The surface this binder covers is built mostly from helices and the loops beside them, with exposed hydrophobic side chains set among polar and acidic ones. It belongs to an ANTAR domain-containing protein from Nocardia, and the sequence used may be just one domain of that protein. The binder is a nanobody. None of these designs has been made or assayed, so every structure and outcome is computed.

Target sequence: MQKKAAVDEAVVAAARETIEQAKGVVMLVYSVDAEQAFTILRAASQDTNVKVREIATSVVAELPDLCITPDLESVREALEDLLFGTRADTPRK

Starting nanobody: QVQLVESGGGLVQAGGSLKVSCAASGRTSSIGTMAWFRQAPGKEREFVSGIKRDGSTKYADSVKGRFTISRDNTKNTVSLQMDSLKPEDTAVYYCAAWPVKRYISVRPEYYFYWGQGTQVTVSS

Residues are numbered sequentially along each chain, without an antibody numbering scheme. At the start, most contacts come from the nanobody's third binding loop, CDR3, including Trp98 through Tyr103, Arg107, Tyr110 and Phe112. Outside it, Arg27 hydrogen bonds to target Ser31, and Lys52 forms a salt bridge with target Asp89. Each variant is made from, and compared with, the best design so far, called the parent sequence.

The first variant combines Y103F and F112N in CDR3. Tyr103 rests against target Ala43, Asp47 and Phe84, while Phe112 covers target Val32, Gln36, Thr39 and Ile40. With both mutations, binding is expected to decrease relative to the parent sequence, which is kept. Phe103 gives up Ala43, and Asn112 reaches only Gln36. Replacing a broad ring with a small amide at 112 looks the likelier cost, although the mutations are not separated here.

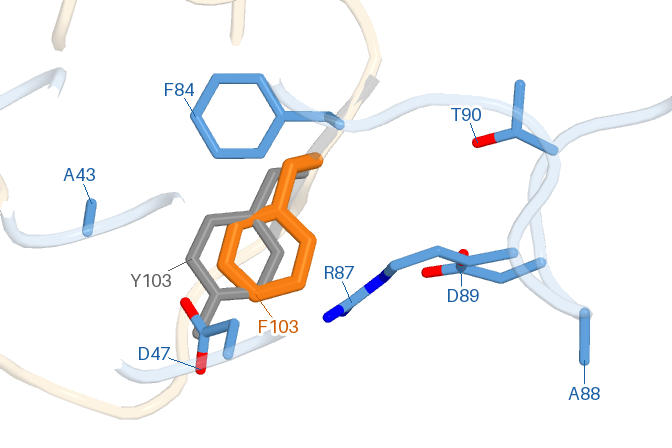
Y103F near target Ala43, Asp47 and Phe84, with the old side chain in gray, the new one in orange and target residues in blue. In every panel, a dashed line is a polar contact in that particular model; some don't hold up in repeat predictions, and the text doesn't count them.

R107H changes a CDR3 arginine that hydrogen bonds to target Gln46. This variant is predicted to match the parent sequence in binding and is not carried forward. His107 makes no lasting contact with the target, which suggests that the hydrogen bond is worth little in this setting. Exposed polar groups can often bond to water about as well as to each other.

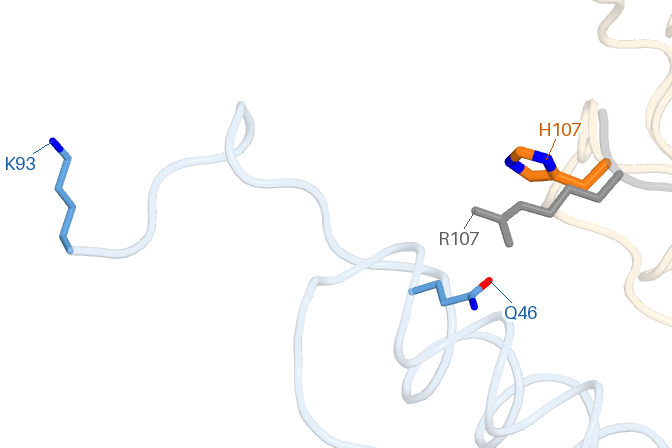
R107H with target Gln46 and Lys93.

K101R and R102T alter neighboring CDR3 residues. Lys101 forms salt bridges with target Glu73 and Glu77 and lies near the like-charged target Arg76. Arg102 pairs with target Glu77 and Asp81 and leans on Glu80, and both binder residues make backbone hydrogen bonds to Glu80. Carrying the two mutations, the binder is predicted to attach more firmly, and this becomes the parent sequence.

Arg101 keeps the links to Glu73 and Glu80 and now lies against Arg76, as arginines can despite their shared charge. Thr102 still touches Glu80, and binder Val100 gains contact with it. The salt bridges to Glu77 and Asp81 are gone, so a closer fit may matter more here than extra charge pairs. Neither mutation can be credited alone.

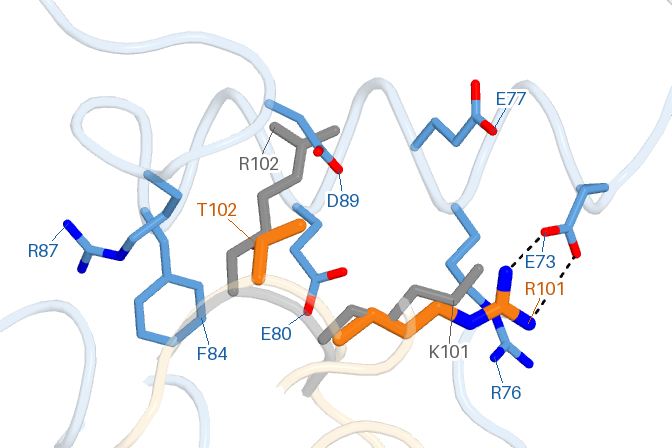
K101R and R102T among target Glu73, Arg76, Glu77 and Glu80.

V100P replaces the CDR3 valine nestled against target Ile40, Glu80 and Phe84. The mutation is predicted to leave affinity about where it was, and Val100 stays. Proline retains Ile40 and Phe84 and trades Glu80 for target Tyr30. Both side chains are compact and nonpolar, which probably lets either fill this hydrophobic spot.

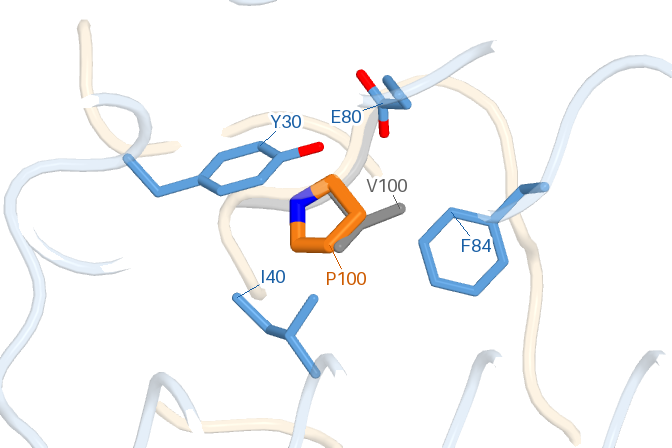
V100P beside target Tyr30, Ile40, Glu80 and Phe84.

Y59R falls in CDR2, at a tyrosine with no persistent target contact. With it, the binder is predicted to bind like the parent sequence, which is retained. Arg59 does not engage the target either, so the added charge is presumably too far from the acidic residues to matter.

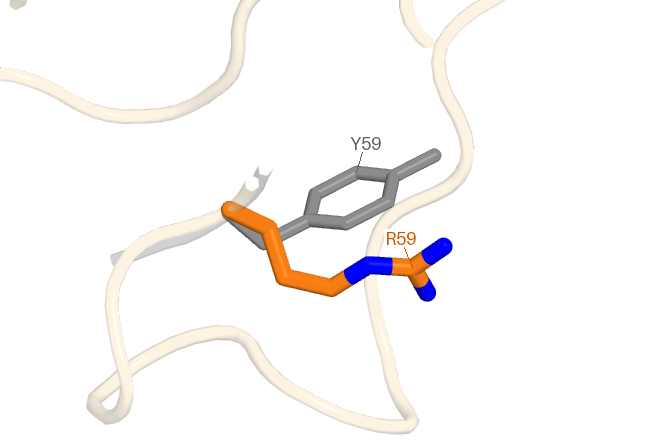
Y59R, with no target residue close enough to be drawn.

T102W is paired with F112S. In the parent sequence, Thr102 touches target Glu80, and Phe112 lies across target Gln36, Thr39 and Ile40. For this binder, the pair is predicted to hinder binding severely, and it is discarded. The variant cannot be placed on the target with confidence, so its contacts are unknown. Tryptophan may crowd the surface around Glu80, serine may leave Ile40 uncovered, or both.

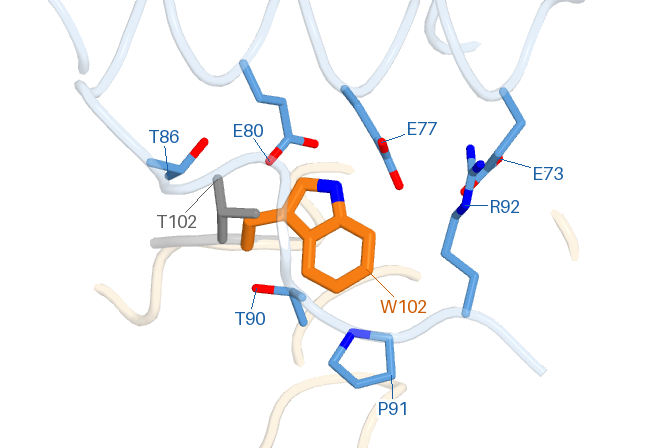
T102W near target Glu73, Glu77 and Glu80.

Y103W enlarges a ring that now hydrogen bonds to target Asp47 and sits against both Asp47 and Phe84. Once this mutation is made, binding is expected to stay level, and the parent sequence stands. Trp103 preserves those interactions and also reaches target Ala43. Either aromatic side chain can donate a hydrogen bond while covering Phe84, which may explain why they serve about equally.

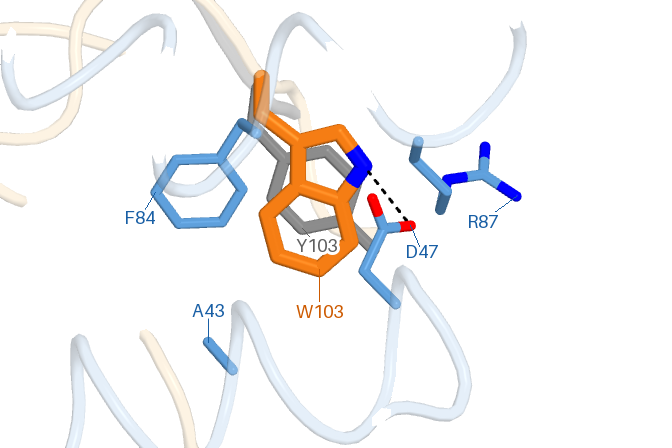
Y103W with target Ala43, Asp47, Phe84 and Arg87.

R107L puts a nonpolar side chain in place of the arginine bonded to target Gln46. The resulting binder is predicted to perform on a par with the parent sequence, so Arg107 remains. Leucine, like histidine, finds no stable contact, again suggesting that this parent depends little on that bond.

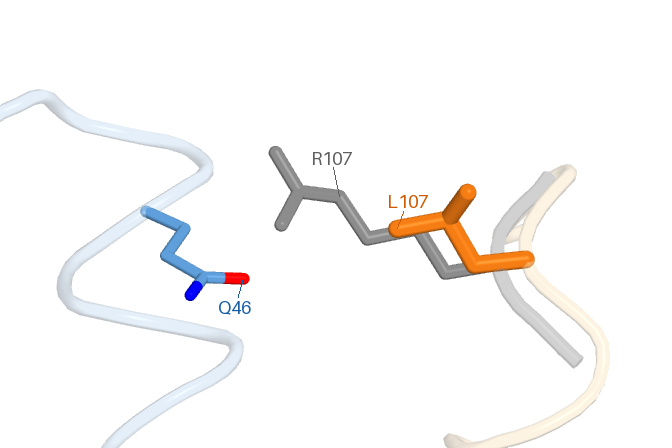
R107L next to target Gln46.

E109S shortens a CDR3 glutamate that only grazes target Thr39. Carrying it, the binder is expected to hold on about as firmly as before, and the mutation is not kept. Serine brushes Thr39 just as lightly, so this position seems too peripheral for the lost charge to register.

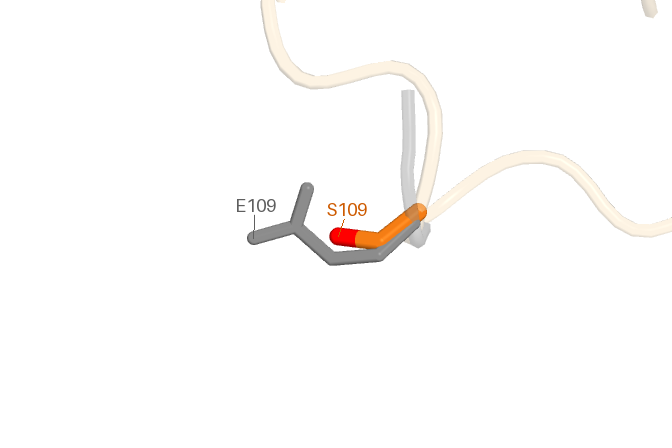
E109S, with no target residue near enough to appear.

W98Q and R107V come together in CDR3. Trp98 lies against target Ile40 and Ala43, and Arg107 has its hydrogen bond to target Gln46. The mutations are predicted to compromise affinity, leaving the parent sequence in place. Neither new residue holds a contact, and binder Thr102 comes away from target Glu80. Since other replacements at 107 are tolerated, the loss of tryptophan's large nonpolar face is the more likely cause, though W98Q is not tried alone.

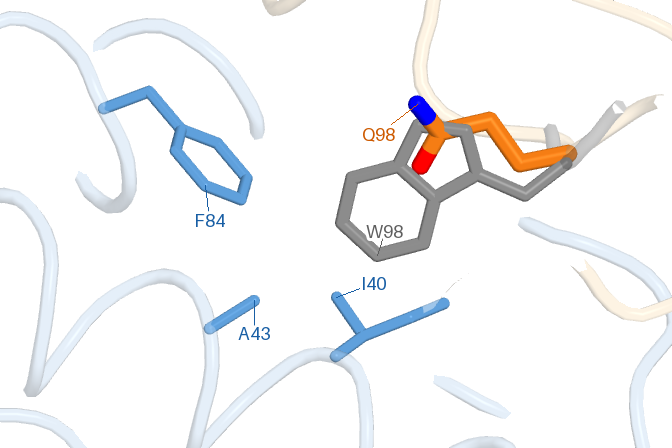
W98Q near target Ile40, Ala43 and Phe84.

R101P is combined with Y110K. Arg101 engages target Glu73, Arg76 and Glu80, while Tyr110 touches target Ala43 and hydrogen bonds to Gln46. With these mutations, the binder is predicted to bind far worse than the parent sequence, and both are dropped.

The nanobody shifts on the target. Pro101 rests on Glu80 and Phe84, and Lys110 has no partner. New contacts, including a salt bridge from binder Arg53 to Glu80, come as binder Trp98 leaves Ile40 and Val100 and Thr102 leave Glu80. Proline has no backbone NH to donate and restricts loop shape, so it could account for the lost hydrogen bond to Glu80, but Lys110 may share in the damage.

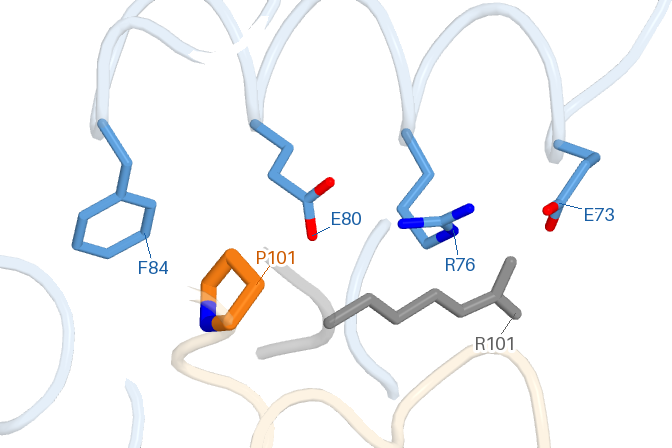
R101P with target Glu73, Arg76, Glu80 and Phe84.

F112H changes only the ring that spans target Gln36, Thr39 and Ile40. For this binder, the mutation is predicted to hinder binding, so Phe112 is retained. Histidine still meets Gln36 and Thr39 but misses Ile40. This isolates a cost at position 112 and suggests that a smaller, more polar ring covers the isoleucine poorly, consistent with the earlier asparagine and serine variants.

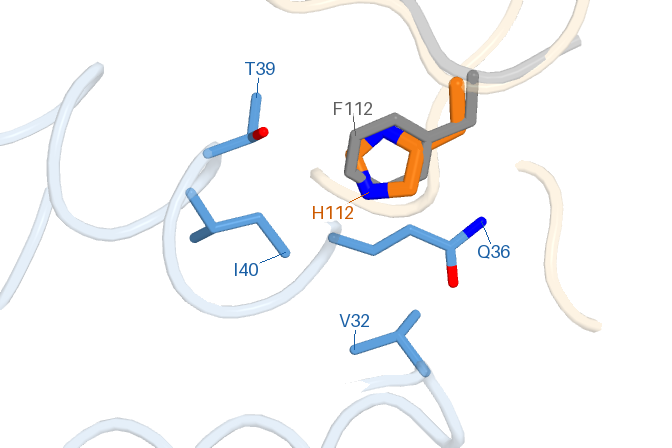
F112H against target Val32, Gln36, Thr39 and Ile40.

Y110Q replaces the tyrosine that contacts target Ala43 and hydrogen bonds to Gln46. Binding is expected to remain level with that of the parent sequence, which is unchanged. Glutamine reproduces both interactions, so an aromatic ring appears unnecessary here.

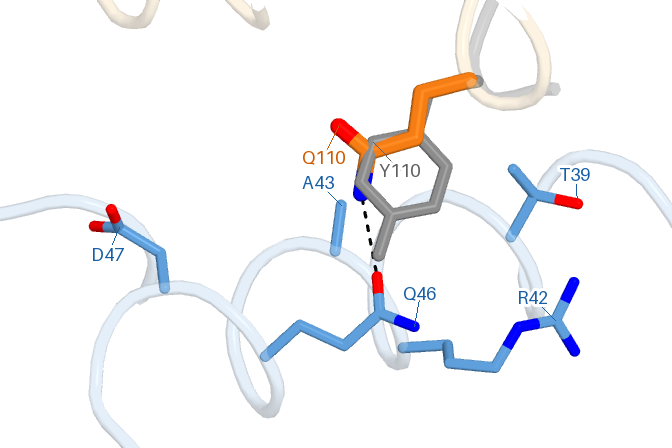
Y110Q near target Arg42, Ala43, Gln46 and Asp47.

R101H and F112T change the arginine beside target Glu73, Arg76 and Glu80 and the phenylalanine over target Gln36, Thr39 and Ile40. This variant is predicted to underperform the parent sequence and is set aside. His101 loses the Glu73 salt bridge, but it touches and hydrogen bonds to Arg76 and keeps the backbone bond to Glu80. Thr112 contacts only Gln36, with a new hydrogen bond. Uncovering Ile40 again could explain the decline, leaving the effect of His101 uncertain.

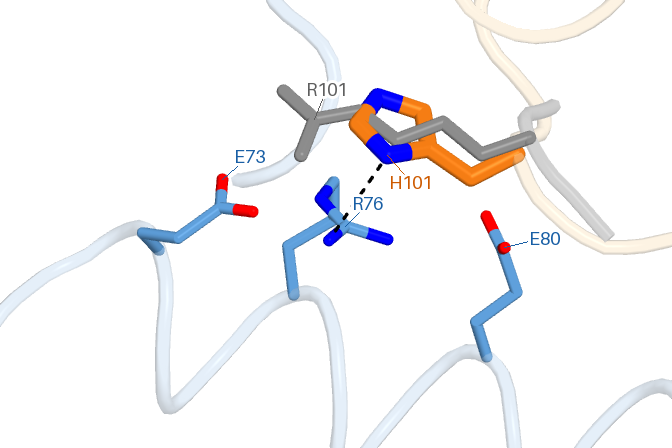
R101H with target Glu73, Arg76 and Glu80.

P99V accompanies R101Q. Pro99 sits against target Tyr30, and Arg101 bridges to target Glu73 while contacting Arg76 and Glu80. Carrying both, the binder is predicted to attach with about equal firmness, and neither is adopted. Val99 keeps Tyr30 and adds target Val32. Gln101 has no salt bridge, yet it still lies along Arg76 and bonds to Glu80 through its backbone. Positive charge at 101 may therefore be dispensable, unless the valine's extra contact offsets its loss.

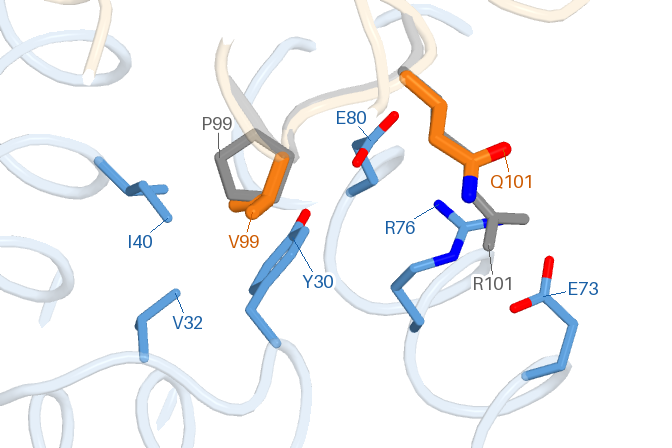
R101Q and P99V with target Tyr30, Val32, Glu73, Arg76 and Glu80.

Y110N puts a short amide in place of the tyrosine at target Ala43 and Gln46. The mutation is predicted to boost affinity, and the variant becomes the parent sequence. Asn110 keeps the Gln46 hydrogen bond while giving up Ala43, and binder Arg107 gains a salt bridge to target Asp47. Perhaps the shorter side chain lets the loop settle so that Arg107 can reach the aspartate, which would explain why the longer glutamine brings no such gain.

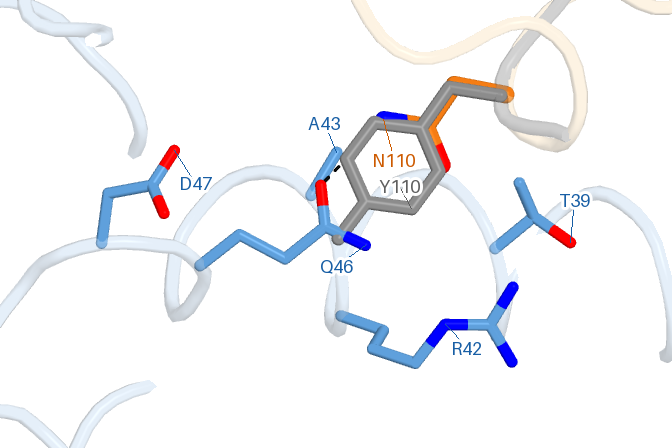
Y110N near target Ala43, Gln46 and Asp47.

R101T, on its own, replaces the arginine that pairs with target Glu73, lies along Arg76 and bonds to Glu80. With this mutation, the binder is predicted to bind worse than the parent sequence, so Arg101 stays. Thr101 keeps the backbone bond and adds another hydrogen bond to Glu80, but reaches neither Glu73 nor Arg76. Binder Arg53 picks up Glu73 and Val100 meets target Tyr30, while Asn110 loses target Gln46. Taken with the glutamine variant, this suggests that reaching Arg76 matters more than carrying a charge.

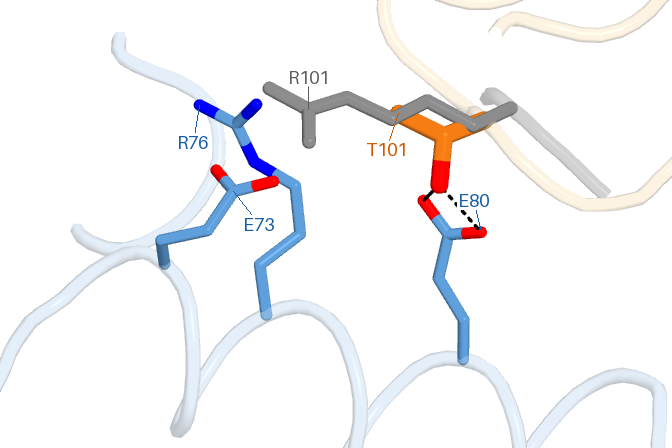
R101T beside target Glu73, Arg76 and Glu80.

R101N is paired with R107K. Arg101 makes its contacts with target Glu73, Arg76 and Glu80, and Arg107 now touches and hydrogen bonds to target Gln46 as well as bridging to Asp47. For this binder, the combination is predicted to hinder binding greatly, and it is not carried forward. Asn101 retains only the backbone bond to Glu80, and Lys107 only the hydrogen bond to Gln46. Binder Val100 gains target Tyr30, but Asn110 again lets go of Gln46. Weakening two separate parts of the interface may explain the large drop, though each mutation's share is unknown.

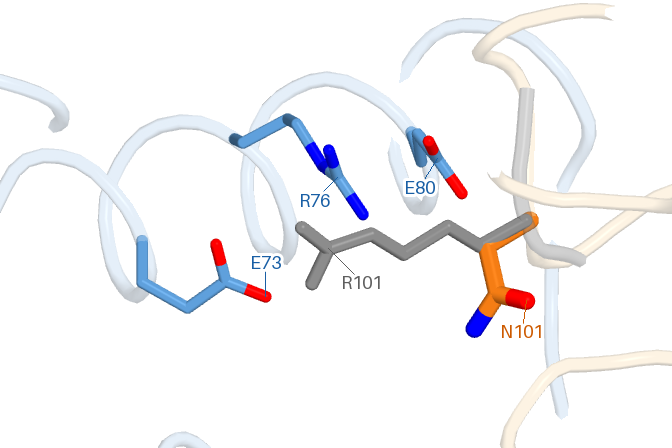
R101N with target Glu73, Arg76 and Glu80.

S56A and Y103I fall in different loops. Ser56, in CDR2, has no sustained target contact, while Tyr103 in this parent lies against target Phe84 and Arg87 and hydrogen bonds to the latter. With both changes, binding is expected to decrease, and the parent sequence is kept. Ala56 stays off the target, and Ile103 touches only Phe84. Binder Trp98, Arg107 and Asn110 also lose their links to target Ile40, Asp47 and Gln46, respectively. Y103I is the likelier cause, perhaps because the ring helps support the surrounding loop.

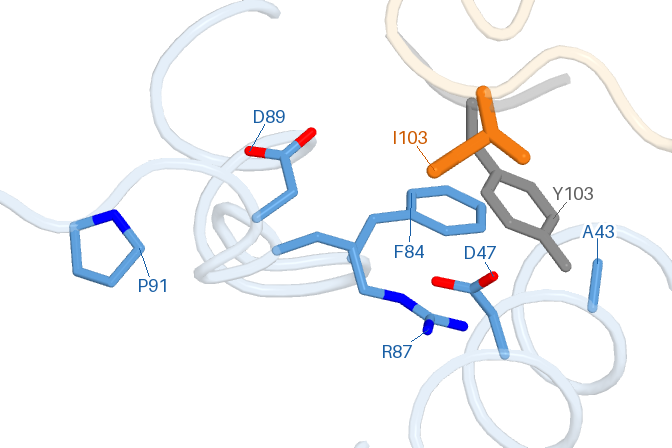
Y103I near target Asp47, Phe84 and Arg87.

The best design overall carries K101R, R102T and Y110N. It is predicted to bind far better than the starting nanobody, with moderate confidence in the modelled interface.

Final sequence: QVQLVESGGGLVQAGGSLKVSCAASGRTSSIGTMAWFRQAPGKEREFVSGIKRDGSTKYADSVKGRFTISRDNTKNTVSLQMDSLKPEDTAVYYCAAWPVRTYISVRPENYFYWGQGTQVTVSS

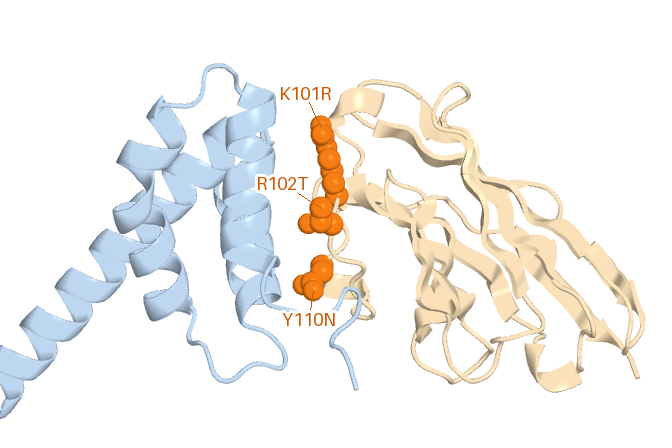
The whole final complex, with the target in pale blue, the binder in pale orange and the side chains that differ from the start as orange spheres.

The predictions favor a binder that covers the target's Ile40 and Phe84 with nonpolar side chains. That means phenylalanine at binder position 112, probably tryptophan at 98, and a compact residue such as valine or proline at 100, with Pro99 beside target Tyr30. Position 103 suits an aromatic residue able to hydrogen bond, either tyrosine or tryptophan.

Around these, the predictions favor a side chain at 101 long enough to lie along target Arg76, with a backbone free to bond to Glu80. Arginine there, together with threonine at 102, is the preferred pairing among those tried. At 110 they favor a short amide directed at target Gln46, accompanied by Arg107 reaching Asp47. Binder Lys52 keeps its salt bridge to target Asp89, although its importance is untested.

The changes to avoid are smaller or more polar residues at 112 and short ones at 101. Proline at 101, a bulky residue at 102 and loss of the ring at 98 or 103 are also suspect, though each appears only alongside another mutation. Extra salt bridges and hydrogen bonds do not reliably improve predicted binding on this surface, especially when they come at the expense of close packing.